# Designing an antibody Fv against the immunity repressor

Our target is the immunity repressor: MATNDQDVALLQQVIAAELRAARARTGRTQEEVADLTGYHRSTVNRLLGGTRKVDVLQLIDLAKALDTTPGEILDAAQREYERKKDTGPDPK

We start from this Fv, with each chain numbered sequentially and its residues marked H: or L:, leaving target residues unprefixed: VH: QVQLVQSGAEVKKPGASVKVSCKASGYTITSHVINWMRQAPGQGLEWMGWIVPLLRRTTYADKFQGRVTFTLDTSISTAYMELSRLRSDDTAVYYCARDFKGSGALDYWGQGTLVTVSS VL: DVVMTQSPLSLPVTLGQPASISCRSSQSLLHSDGETYLHWYLQKPGQSPQLLIYLVSNRYSGVPDRFSGSGSGTDFTLKISRVEAEDVGVYYCMQFVELPATFGQGTKLEIK

Backbone model:
């Protein structure tokens, strides 16, 4: 549905941002995350960049490689998603 | 210094199993994928599969599915490859190797383990 | 499975002369992520393979600059600008764009 496309895109970007934040906290490079998971380094780049949707299995794998849990990523992402939906685009 | 050290040569009869070890040192074994290859005498290299140690996830080439098992003991930094129902055409040098920078390139290889299957 | 075909399979070379090894794949090695997953190895007599070139053209650490890799899509080349005695062995190309990973048949380089 058309309205779901905007919500899905926002949630995809927020999840990617939370994964990037988790990576930054570990100090690991994207290449190190690729080594840990067996993913190609460019796949890691796209998932963390938000240019490819993160599926549930990828979320599980990435969270493990980033010393966190899927639950922690999703909880943080949901809070930020709700904040952004309530605020909307730059209001002023 | 990164190093992969494999167990010694083995001689087996058809129908038996072999378990080859690959001990990692100089890095944390869970930080890289471990690939397994073999090379029959005078022949080329053949990929058998891999294990992602952090995830305990294995993938086997179809040719070996059902006969090969990869396992891991992180407490001694060691990966294992077990091949069952051995045949004479399983005679080969078996290698473990580490993935480099998420590229699938293999930068460190074990020294190889010769497995000879003869009646 | 992706089939990797090398040519020549046997390569006698005069010391100090250039050498060139071709590797062709049955399908493109360009991954949807934008990278090309083609690697080259040398197996010296009695040794394990050693990484020379990764991702088509990147020399691995410690590999002499007389080695270079090139190509795209399905057609790849390893070049040695001046062959030295230590370059003797079997050269393999390898794809890791998809599983199972597959190798070429090998090219045996010898000094004639």
């Amino acid at each position: 549905m058309a309205t779901n496309d905007q919500d899905v895109a926002l949630l995809q970007q927020v999840i990617a941002a939370e994964l990037r934040a988790a990576r930054a906290r570990t100090g690991r490079t994207q290449e190190e995350v690729a080594d840990l998971t067996g993913y190609h380094r460019s796949t890691v780049n796209r998932l963390l960049g938000g240019t490819r949707k993160v599926d549930v299995l990828q979320l599980i794998d990435l969270a493990k490689a980033l010393d966190t849990t899927p639950g922690e990523i999703l909880d943080a992402a949901q809070r930020e998603y709700e904040r952004k939906k309530d605020t909307g685009p730059d209001p002023k | 210094q990164v190093q992969l050290v494999q167990s010694g040569a083995e001689v087996k009869k058809p129908g038996a199993s072999v378990k080859v070890s690959c001990k990692a040192s100089g890095y944390t074994i869970t930080s890289h994928v471990i690939n397994w290859m073999r090379q029959a005498p005078g022949q080329g290299l053949e990929w058998m599969g891999w294990i992602v140690p952090l995830l305990r996830r294995t993938t086997y080439a179809d040719k070996f599915q059902g006969r090969v098992t990869f396992t891991l003991d992180t407490s001694i930094s060691t990966a294992y490859m077990e091949l069952s129902r051995l045949r004479s055409d399983d005679t080969a040098v078996y290698y473990c190797a580490r993935d480099f920078k998420g590229s699938g390139a293999l930068d460190y290889w074990g020294q190889g383990t010769l497995v000879t299957v003869s009646s | 499975d992706v089939v990797m075909t090398q040519s020549p399979l046997s390569l006698p070379v005069t010391l100090g002369q250039p050498a060139s090894i071709s590797c062709r794949s049955s399908q493109s090695l360009l991954h949807s992520d934008g990278e090309t997953y083609l690697h080259w190895y040398l197996q010296k007599p009695g040794q394990s393979p050693q990484l020379l070139i990764y991702l088509v053209s990147n020399r691995y650490s410690g590999v002499p600059d007389r080695f270079s890799g090139s190509g795209s899509g399905t057609d790849f080349t390893l070049k040695i600008s001046r062959v030295e005695a230590e370059d003797v062995g079997v050269y393999y190309c390898m794809q890791f764009v998809e599983l199972p990973a597959t190798f070429g048949q090998g090219t045996k380089l010898e000094i004639k």

Every structure and effect we discuss is a computed prediction, unconfirmed by experiment.

## Step 1

We begin with H:K101N/H:G102L/L:D33N. H:Lys101 rests against Glu31, the H:Gly102 backbone hydrogen-bonds to Asp35 and Arg41, and L:Asp33 touches Ser42. With these swaps, the binder's predicted hold loosens sharply.

No reliable bound arrangement emerges. Leucine may not fit where glycine approaches so closely, but we cannot separate the three swaps.

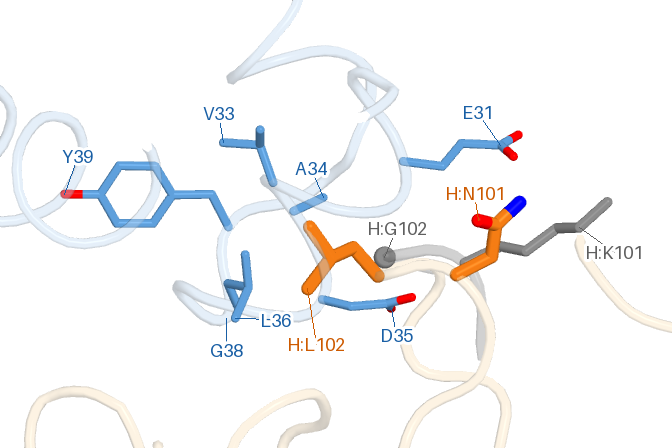
H:G102L/H:K101N overlaid on the earlier pose near Glu31, Ala34 and Asp35, with old side chains gray, new ones orange and target residues blue. Only one of the repeated predictions is pictured each time, with dashes for its possible hydrogen bonds; a bond that most other predictions lack is treated as absent in the text.

## Step 2

Next comes H:H32R/H:L54H. H:His32 hydrogen-bonds to Asp35, while H:Leu54 nestles against Leu36, Lys64 and Ala65. Where these swaps are made, predicted affinity slips, so the starting design remains our baseline.

The arginine forms a salt bridge with Asp35, and the histidine trades Ala65 for a hydrogen bond to the Lys64 backbone. Losses elsewhere may outweigh that: H:Val33 loses its backbone bond to Asp35, H:Trp50 leaves Gly38, and L:Glu35 no longer bridges to Arg41.

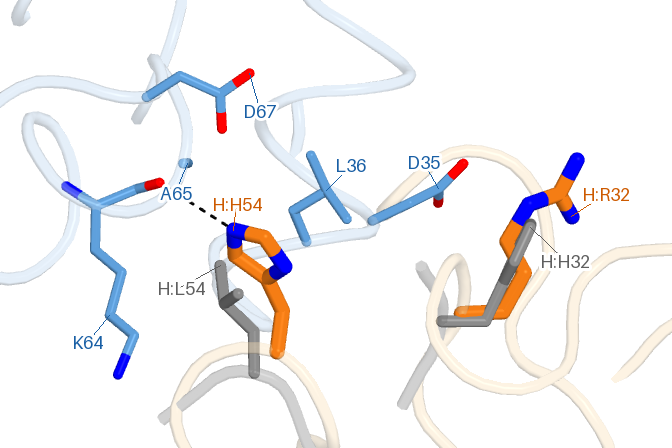
H:L54H/H:H32R beside Asp35, Leu36, Lys64 and Ala65.

## Step 3

Now consider H:V33P/H:L54H/H:S103T. H:Val33 bonds backbone to backbone with Asp35, H:Leu54 occupies the patch we just met, and H:Ser103 has no lasting partner. The modelled hold is tighter, and this becomes our baseline.

Proline sits against Asp35, histidine again bonds to Lys64, and threonine reaches Arg41. H:Val52 also gains Gly38, while L:Ser32 and L:Glu35 add hydrogen bonds to Arg52 and Ser42, respectively. That suggests a better overall fit, though no single swap can claim it.

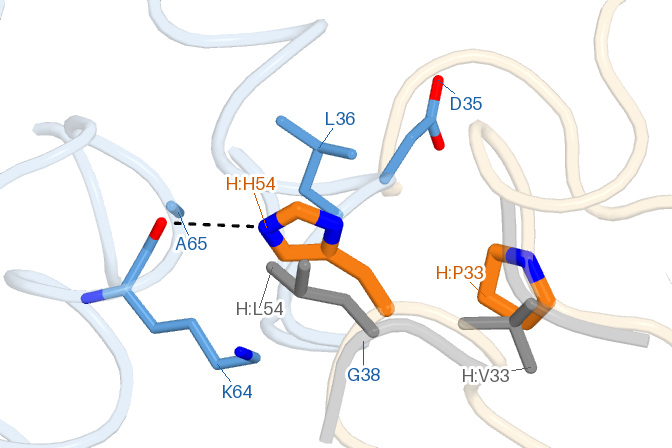
H:L54H/H:V33P beside Asp35, Leu36, Gly38 and Lys64.

## Step 4

H:H54L/L:S32D replaces the histidine bonded to Lys64 and the serine bonded to Arg52. Upon these swaps, the complex is predicted to form more readily, and we carry both forward.

Leucine recovers Ala65 and bonds to Lys64 through its own backbone. L:Asp32 forms a salt bridge with Arg52, and its backbone bonds to Arg46 and Arg52. Either the nonpolar fit or the new polar links could be responsible.

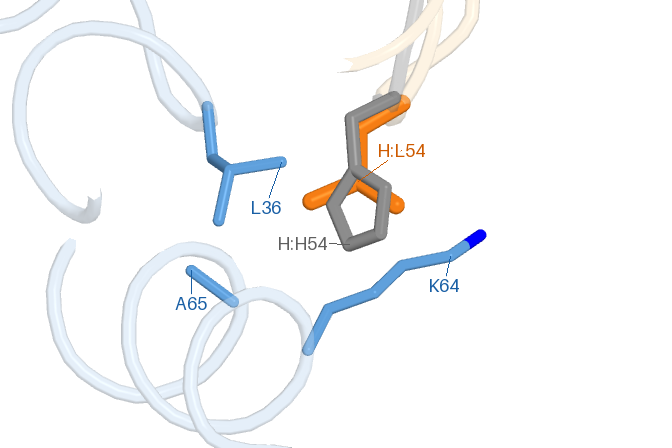
H:H54L among Leu36, Lys64 and Ala65.

## Step 5

Take H:R56G/L:E35D. H:Arg56 has no regular contact with the target, whereas L:Glu35 pairs with Arg41 and hydrogen-bonds to Ser42. With these swaps, the predicted hold loosens, and we keep the baseline.

Aspartate retains the salt bridge but loses Ser42, and L:Asp33 loses its bond to the Thr43 backbone. The shorter acid may suit this version of the loop less well, although the glycine could also matter.

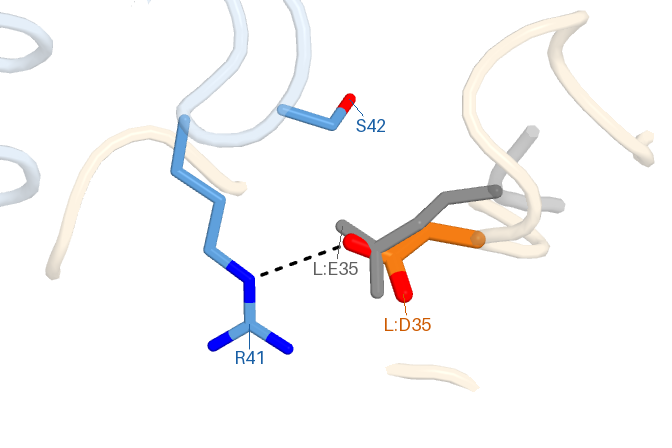
L:E35D beside Arg41 and Ser42.

## Step 6

H:W50N/L:E35D shortens the same acid and replaces the tryptophan lying against Gly38. Where this pair is introduced, computed affinity falls, so neither swap is kept.

Asparagine makes no lasting contact, and the light-chain losses of step 5 recur, although L:Tyr37 gains a bond to Ser42. Glycine leaves its backbone exposed, so removing the broad ring covering Gly38 plausibly adds to the cost.

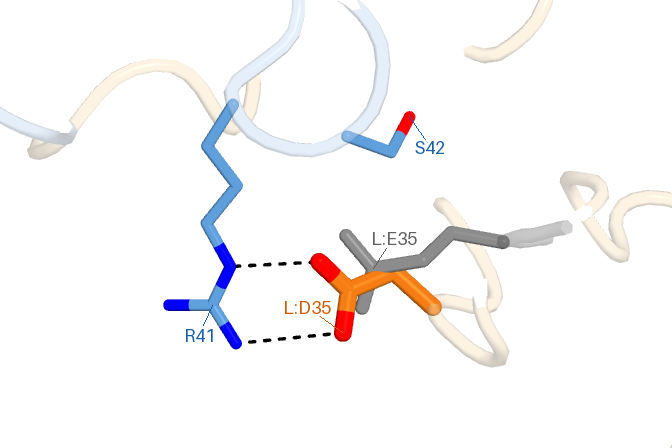
L:E35D with the target's Arg41 and Ser42.

## Step 7

Now we try H:W50P/H:G102A/L:V97I. H:Trp50 covers Gly38, H:Gly102 bonds to Asp35 and Arg41, and L:Val97 grazes His40. The expected hold is far looser, and the baseline stands.

Neither proline nor isoleucine engages the target. Alanine meets Ala34 and keeps Asp35, but loses the Arg41 backbone bond. H:Thr103 also leaves Arg41, and the L:Asp32 salt bridge goes. Perhaps even a methyl group displaces this loop, though the missing tryptophan may contribute.

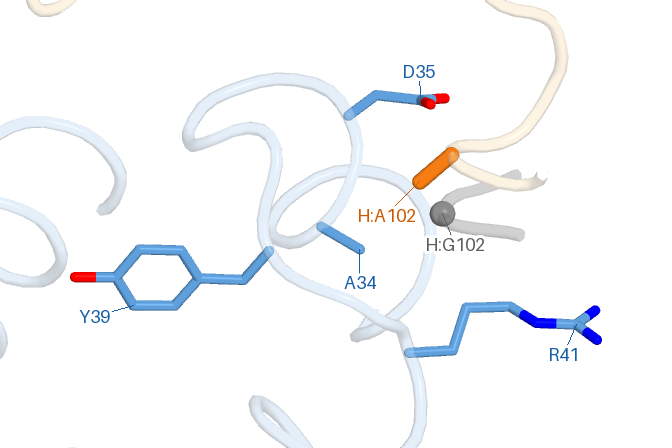
H:G102A among Ala34, Asp35, Tyr39 and Arg41.

## Step 8

What about H:R57Y/L:D33F? H:Arg57 forms a salt bridge with Asp61, and L:Asp33 touches Ser42 and hydrogen-bonds to Thr43. Upon these swaps, the modelled complex forms far less readily, and we drop them.

The binder's placement is too uncertain to read contacts from. Presumably, bulky neutral rings substitute poorly for one or both charged groups.

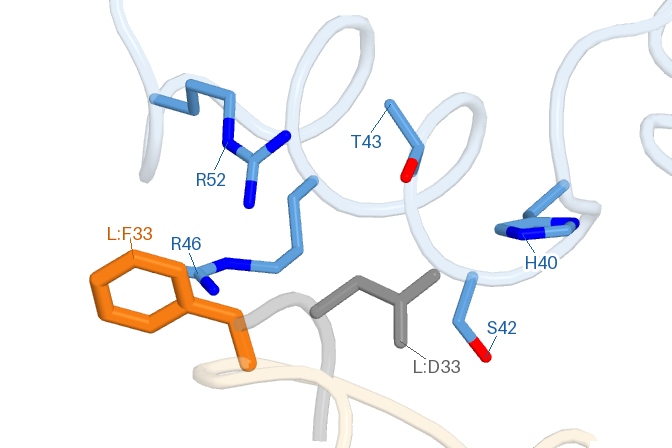
L:D33F overlaid on the earlier pose near Ser42, Thr43, Arg46 and Arg52.

## Step 9

H:R56G/L:D32K/L:E35D repeats step 5 and also reverses the charge of L:Asp32, the salt-bridge partner of Arg52. With these swaps, the predicted hold tightens, and all three enter the baseline.

Only the lysine distinguishes this from step 5, so in this setting it earns the credit, despite lying against positively charged Arg52. Look at its neighbours: L:Asp33 now presses against Arg46 and Arg52, L:His31 hydrogen-bonds to His40, and L:Asp35 touches Ser42 while bridging to Arg41. The loop probably settles so that L:Asp33 serves both arginines, outweighing its lost bond to the Thr43 backbone and the lost H:Thr103 contact with Arg41.

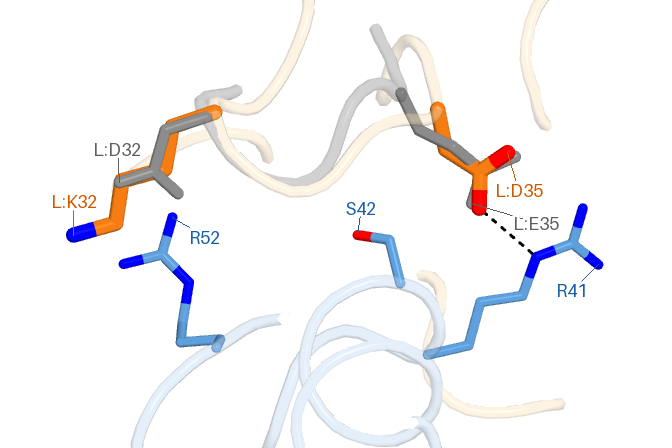
L:E35D/L:D32K beside Arg41, Ser42 and Arg52.

## Step 10

H:R57H/H:K101R/H:G102L alters the bridge to Asp61, the lysine against Glu31, and the glycine bonded to Asp35 and Arg41. Where these swaps are made, predicted affinity drops steeply, and we keep none.

There is no dependable structure to inspect. Crowding at H:102 would fit steps 1 and 7, but histidine, shorter and mostly neutral, could also forfeit the salt bridge.

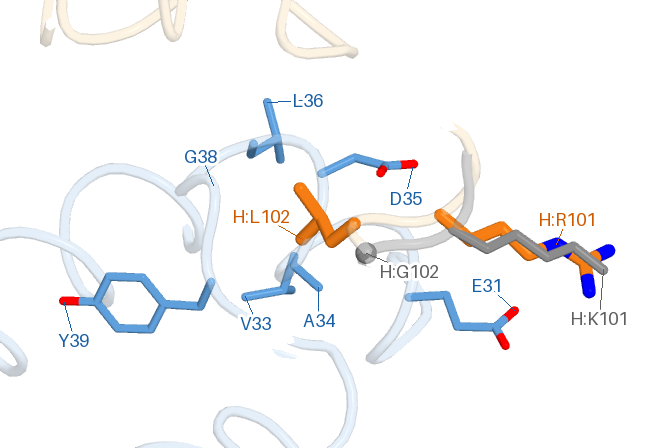
H:G102L/H:K101R overlaid on the earlier pose near Glu31, Ala34 and Asp35.

## Step 11

Next is H:L54H/H:F100Y/L:N58K. H:Leu54 meets Leu36, Lys64 and Ala65, H:Phe100 brushes Asp35, and L:Asn58 has no consistent partner. The computed hold is neither appreciably tighter nor looser, so the baseline stays.

Histidine gives up Ala65 and bonds to the Lys64 backbone, tyrosine remains peripheral, and lysine approaches the like-charged Arg41. These effects may be small, or may cancel.

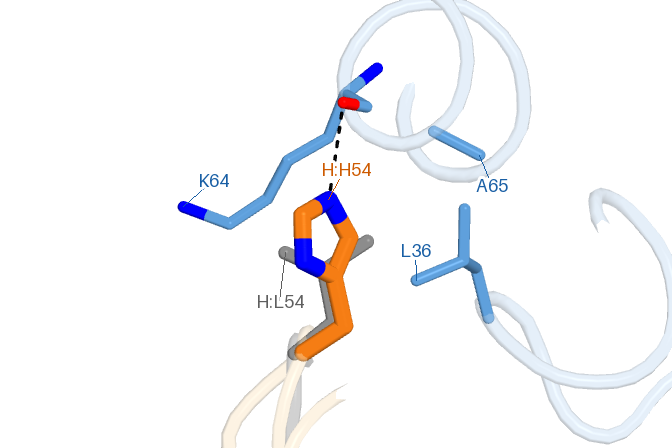
H:L54H among Leu36, Lys64 and Ala65.

## Step 12

Consider H:R57K/L:D33S/L:Y37R. H:Arg57 pairs with Asp61, L:Asp33 forms salt bridges with Arg46 and Arg52, and L:Tyr37 leans on His40 while bonding to Ser42. Upon these swaps, the complex is expected to form much less readily, and we discard them.

No trustworthy placement results. Removing an acid and adding arginine beside an arginine-rich surface could cause repulsion, and lysine may reach Asp61 less well.

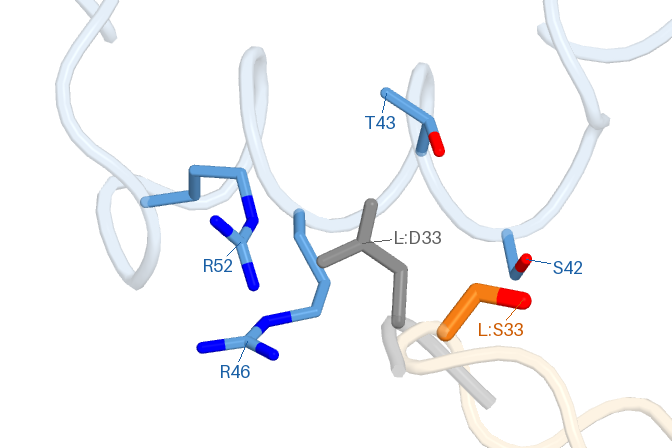
L:D33S overlaid on the earlier pose near Ser42, Thr43, Arg46 and Arg52.

## Step 13

We revisit H:H32R/H:L54H, replacing the histidine at Asp35 and the leucine at Leu36, Lys64 and Ala65. With this pair, the predicted hold is essentially unchanged, and we retain the baseline.

The new salt bridge and hydrogen bond match step 2, but the losses elsewhere do not recur. This baseline apparently accommodates the pair more easily.

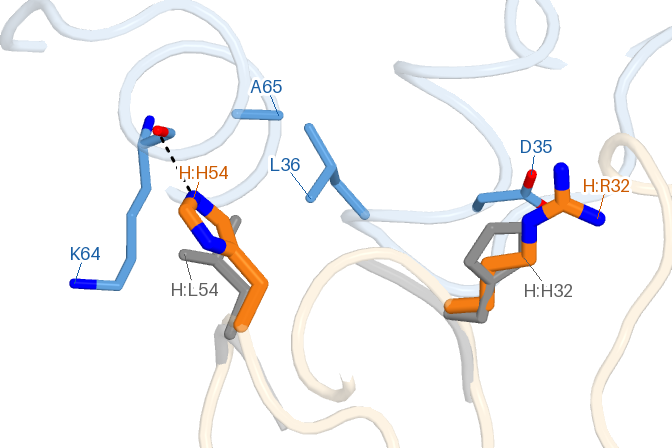
H:L54H/H:H32R near Asp35, Leu36, Lys64 and Ala65.

## Step 14

In H:V52Y/H:K101R, we replace a valine against Thr37 and Gly38, and the lysine against Glu31. Where these swaps are made, modelled affinity plunges, and we set them aside.

Without a credible bound structure, contacts cannot explain this. Tyrosine may be too large for the valine's space, but we cannot rule out the arginine.

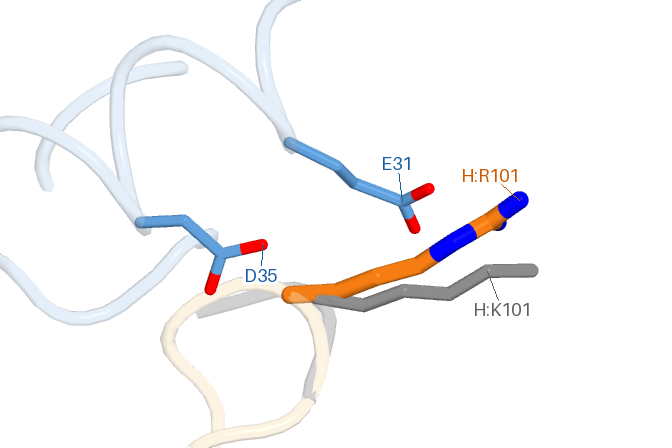
H:K101R overlaid on the earlier pose near Glu31 and Asp35.

## Step 15

H:H32R/H:L54H/L:L99F changes the partners of Asp35 and Lys64 again, along with a leucine lacking any stable target contact. The predicted hold is about the same, and the baseline stays.

The heavy-chain pair behaves as in step 13. Phenylalanine finds no partner, and L:Val97 loses a backbone bond to His40, apparently at little net cost.

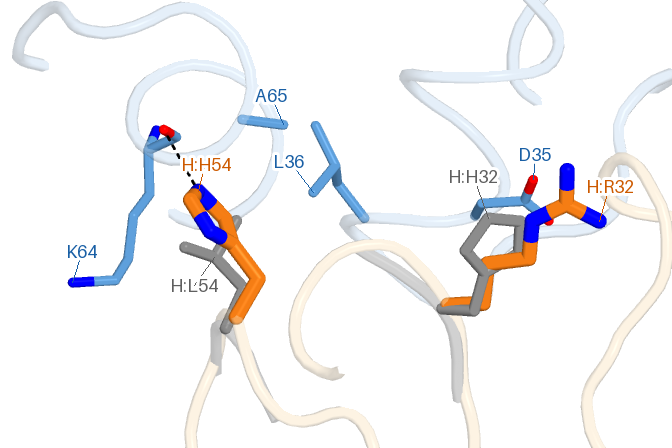
H:L54H/H:H32R with Asp35, Leu36, Lys64 and Ala65.

## What this target wants

Our best design comes from step 9 and is predicted to bind far better than the start. It carries H:V33P/H:R56G/H:S103T/L:S32K/L:E35D.

Here is its sequence: VH: QVQLVQSGAEVKKPGASVKVSCKASGYTITSHPINWMRQAPGQGLEWMGWIVPLLGRTTYADKFQGRVTFTLDTSISTAYMELSRLRSDDTAVYYCARDFKGTGALDYWGQGTLVTVSS VL: DVVMTQSPLSLPVTLGQPASISCRSSQSLLHKDGDTYLHWYLQKPGQSPQLLIYLVSNRYSGVPDRFSGSGSGTDFTLKISRVEAEDVGVYYCMQFVELPATFGQGTKLEIK

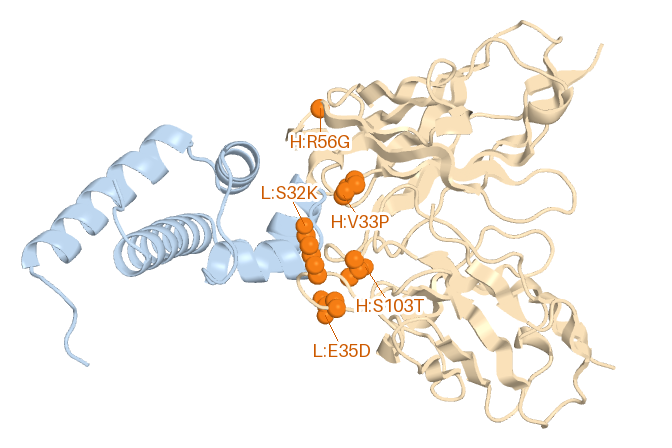
The whole final complex, with the target pale blue, the binder pale orange and side chains that differ from the start as orange spheres.

On the heavy chain, the predictions favor nonpolar side chains at H:Trp50, H:Val52, H:Leu54 and H:Leu55, covering Leu36 through Gly38, Lys64 and Ala65, although histidine is tolerated at H:54. They favor H:Arg57 opposite Asp61, a hydrogen-bonding side chain at H:32 with H:Pro33 against Asp35, and H:Lys101 followed by H:Gly102, whose backbone reaches Asp35 and Arg41.

On the light chain, they favor well-placed acids: L:Asp33 for Arg46 and Arg52, and another at L:35 for Arg41. L:His31 and L:Tyr37 supply polar rings around His40 and Ser42. Yet more negative charge does not always help, since lysine beats aspartate at L:32 in our one direct comparison.

The predictions argue against adding bulk at H:102 or H:52, and against replacing H:Trp50, H:Arg57, H:Lys101, L:Asp33 or L:Tyr37. Those swaps always come in combination, so take each individual warning as an inference.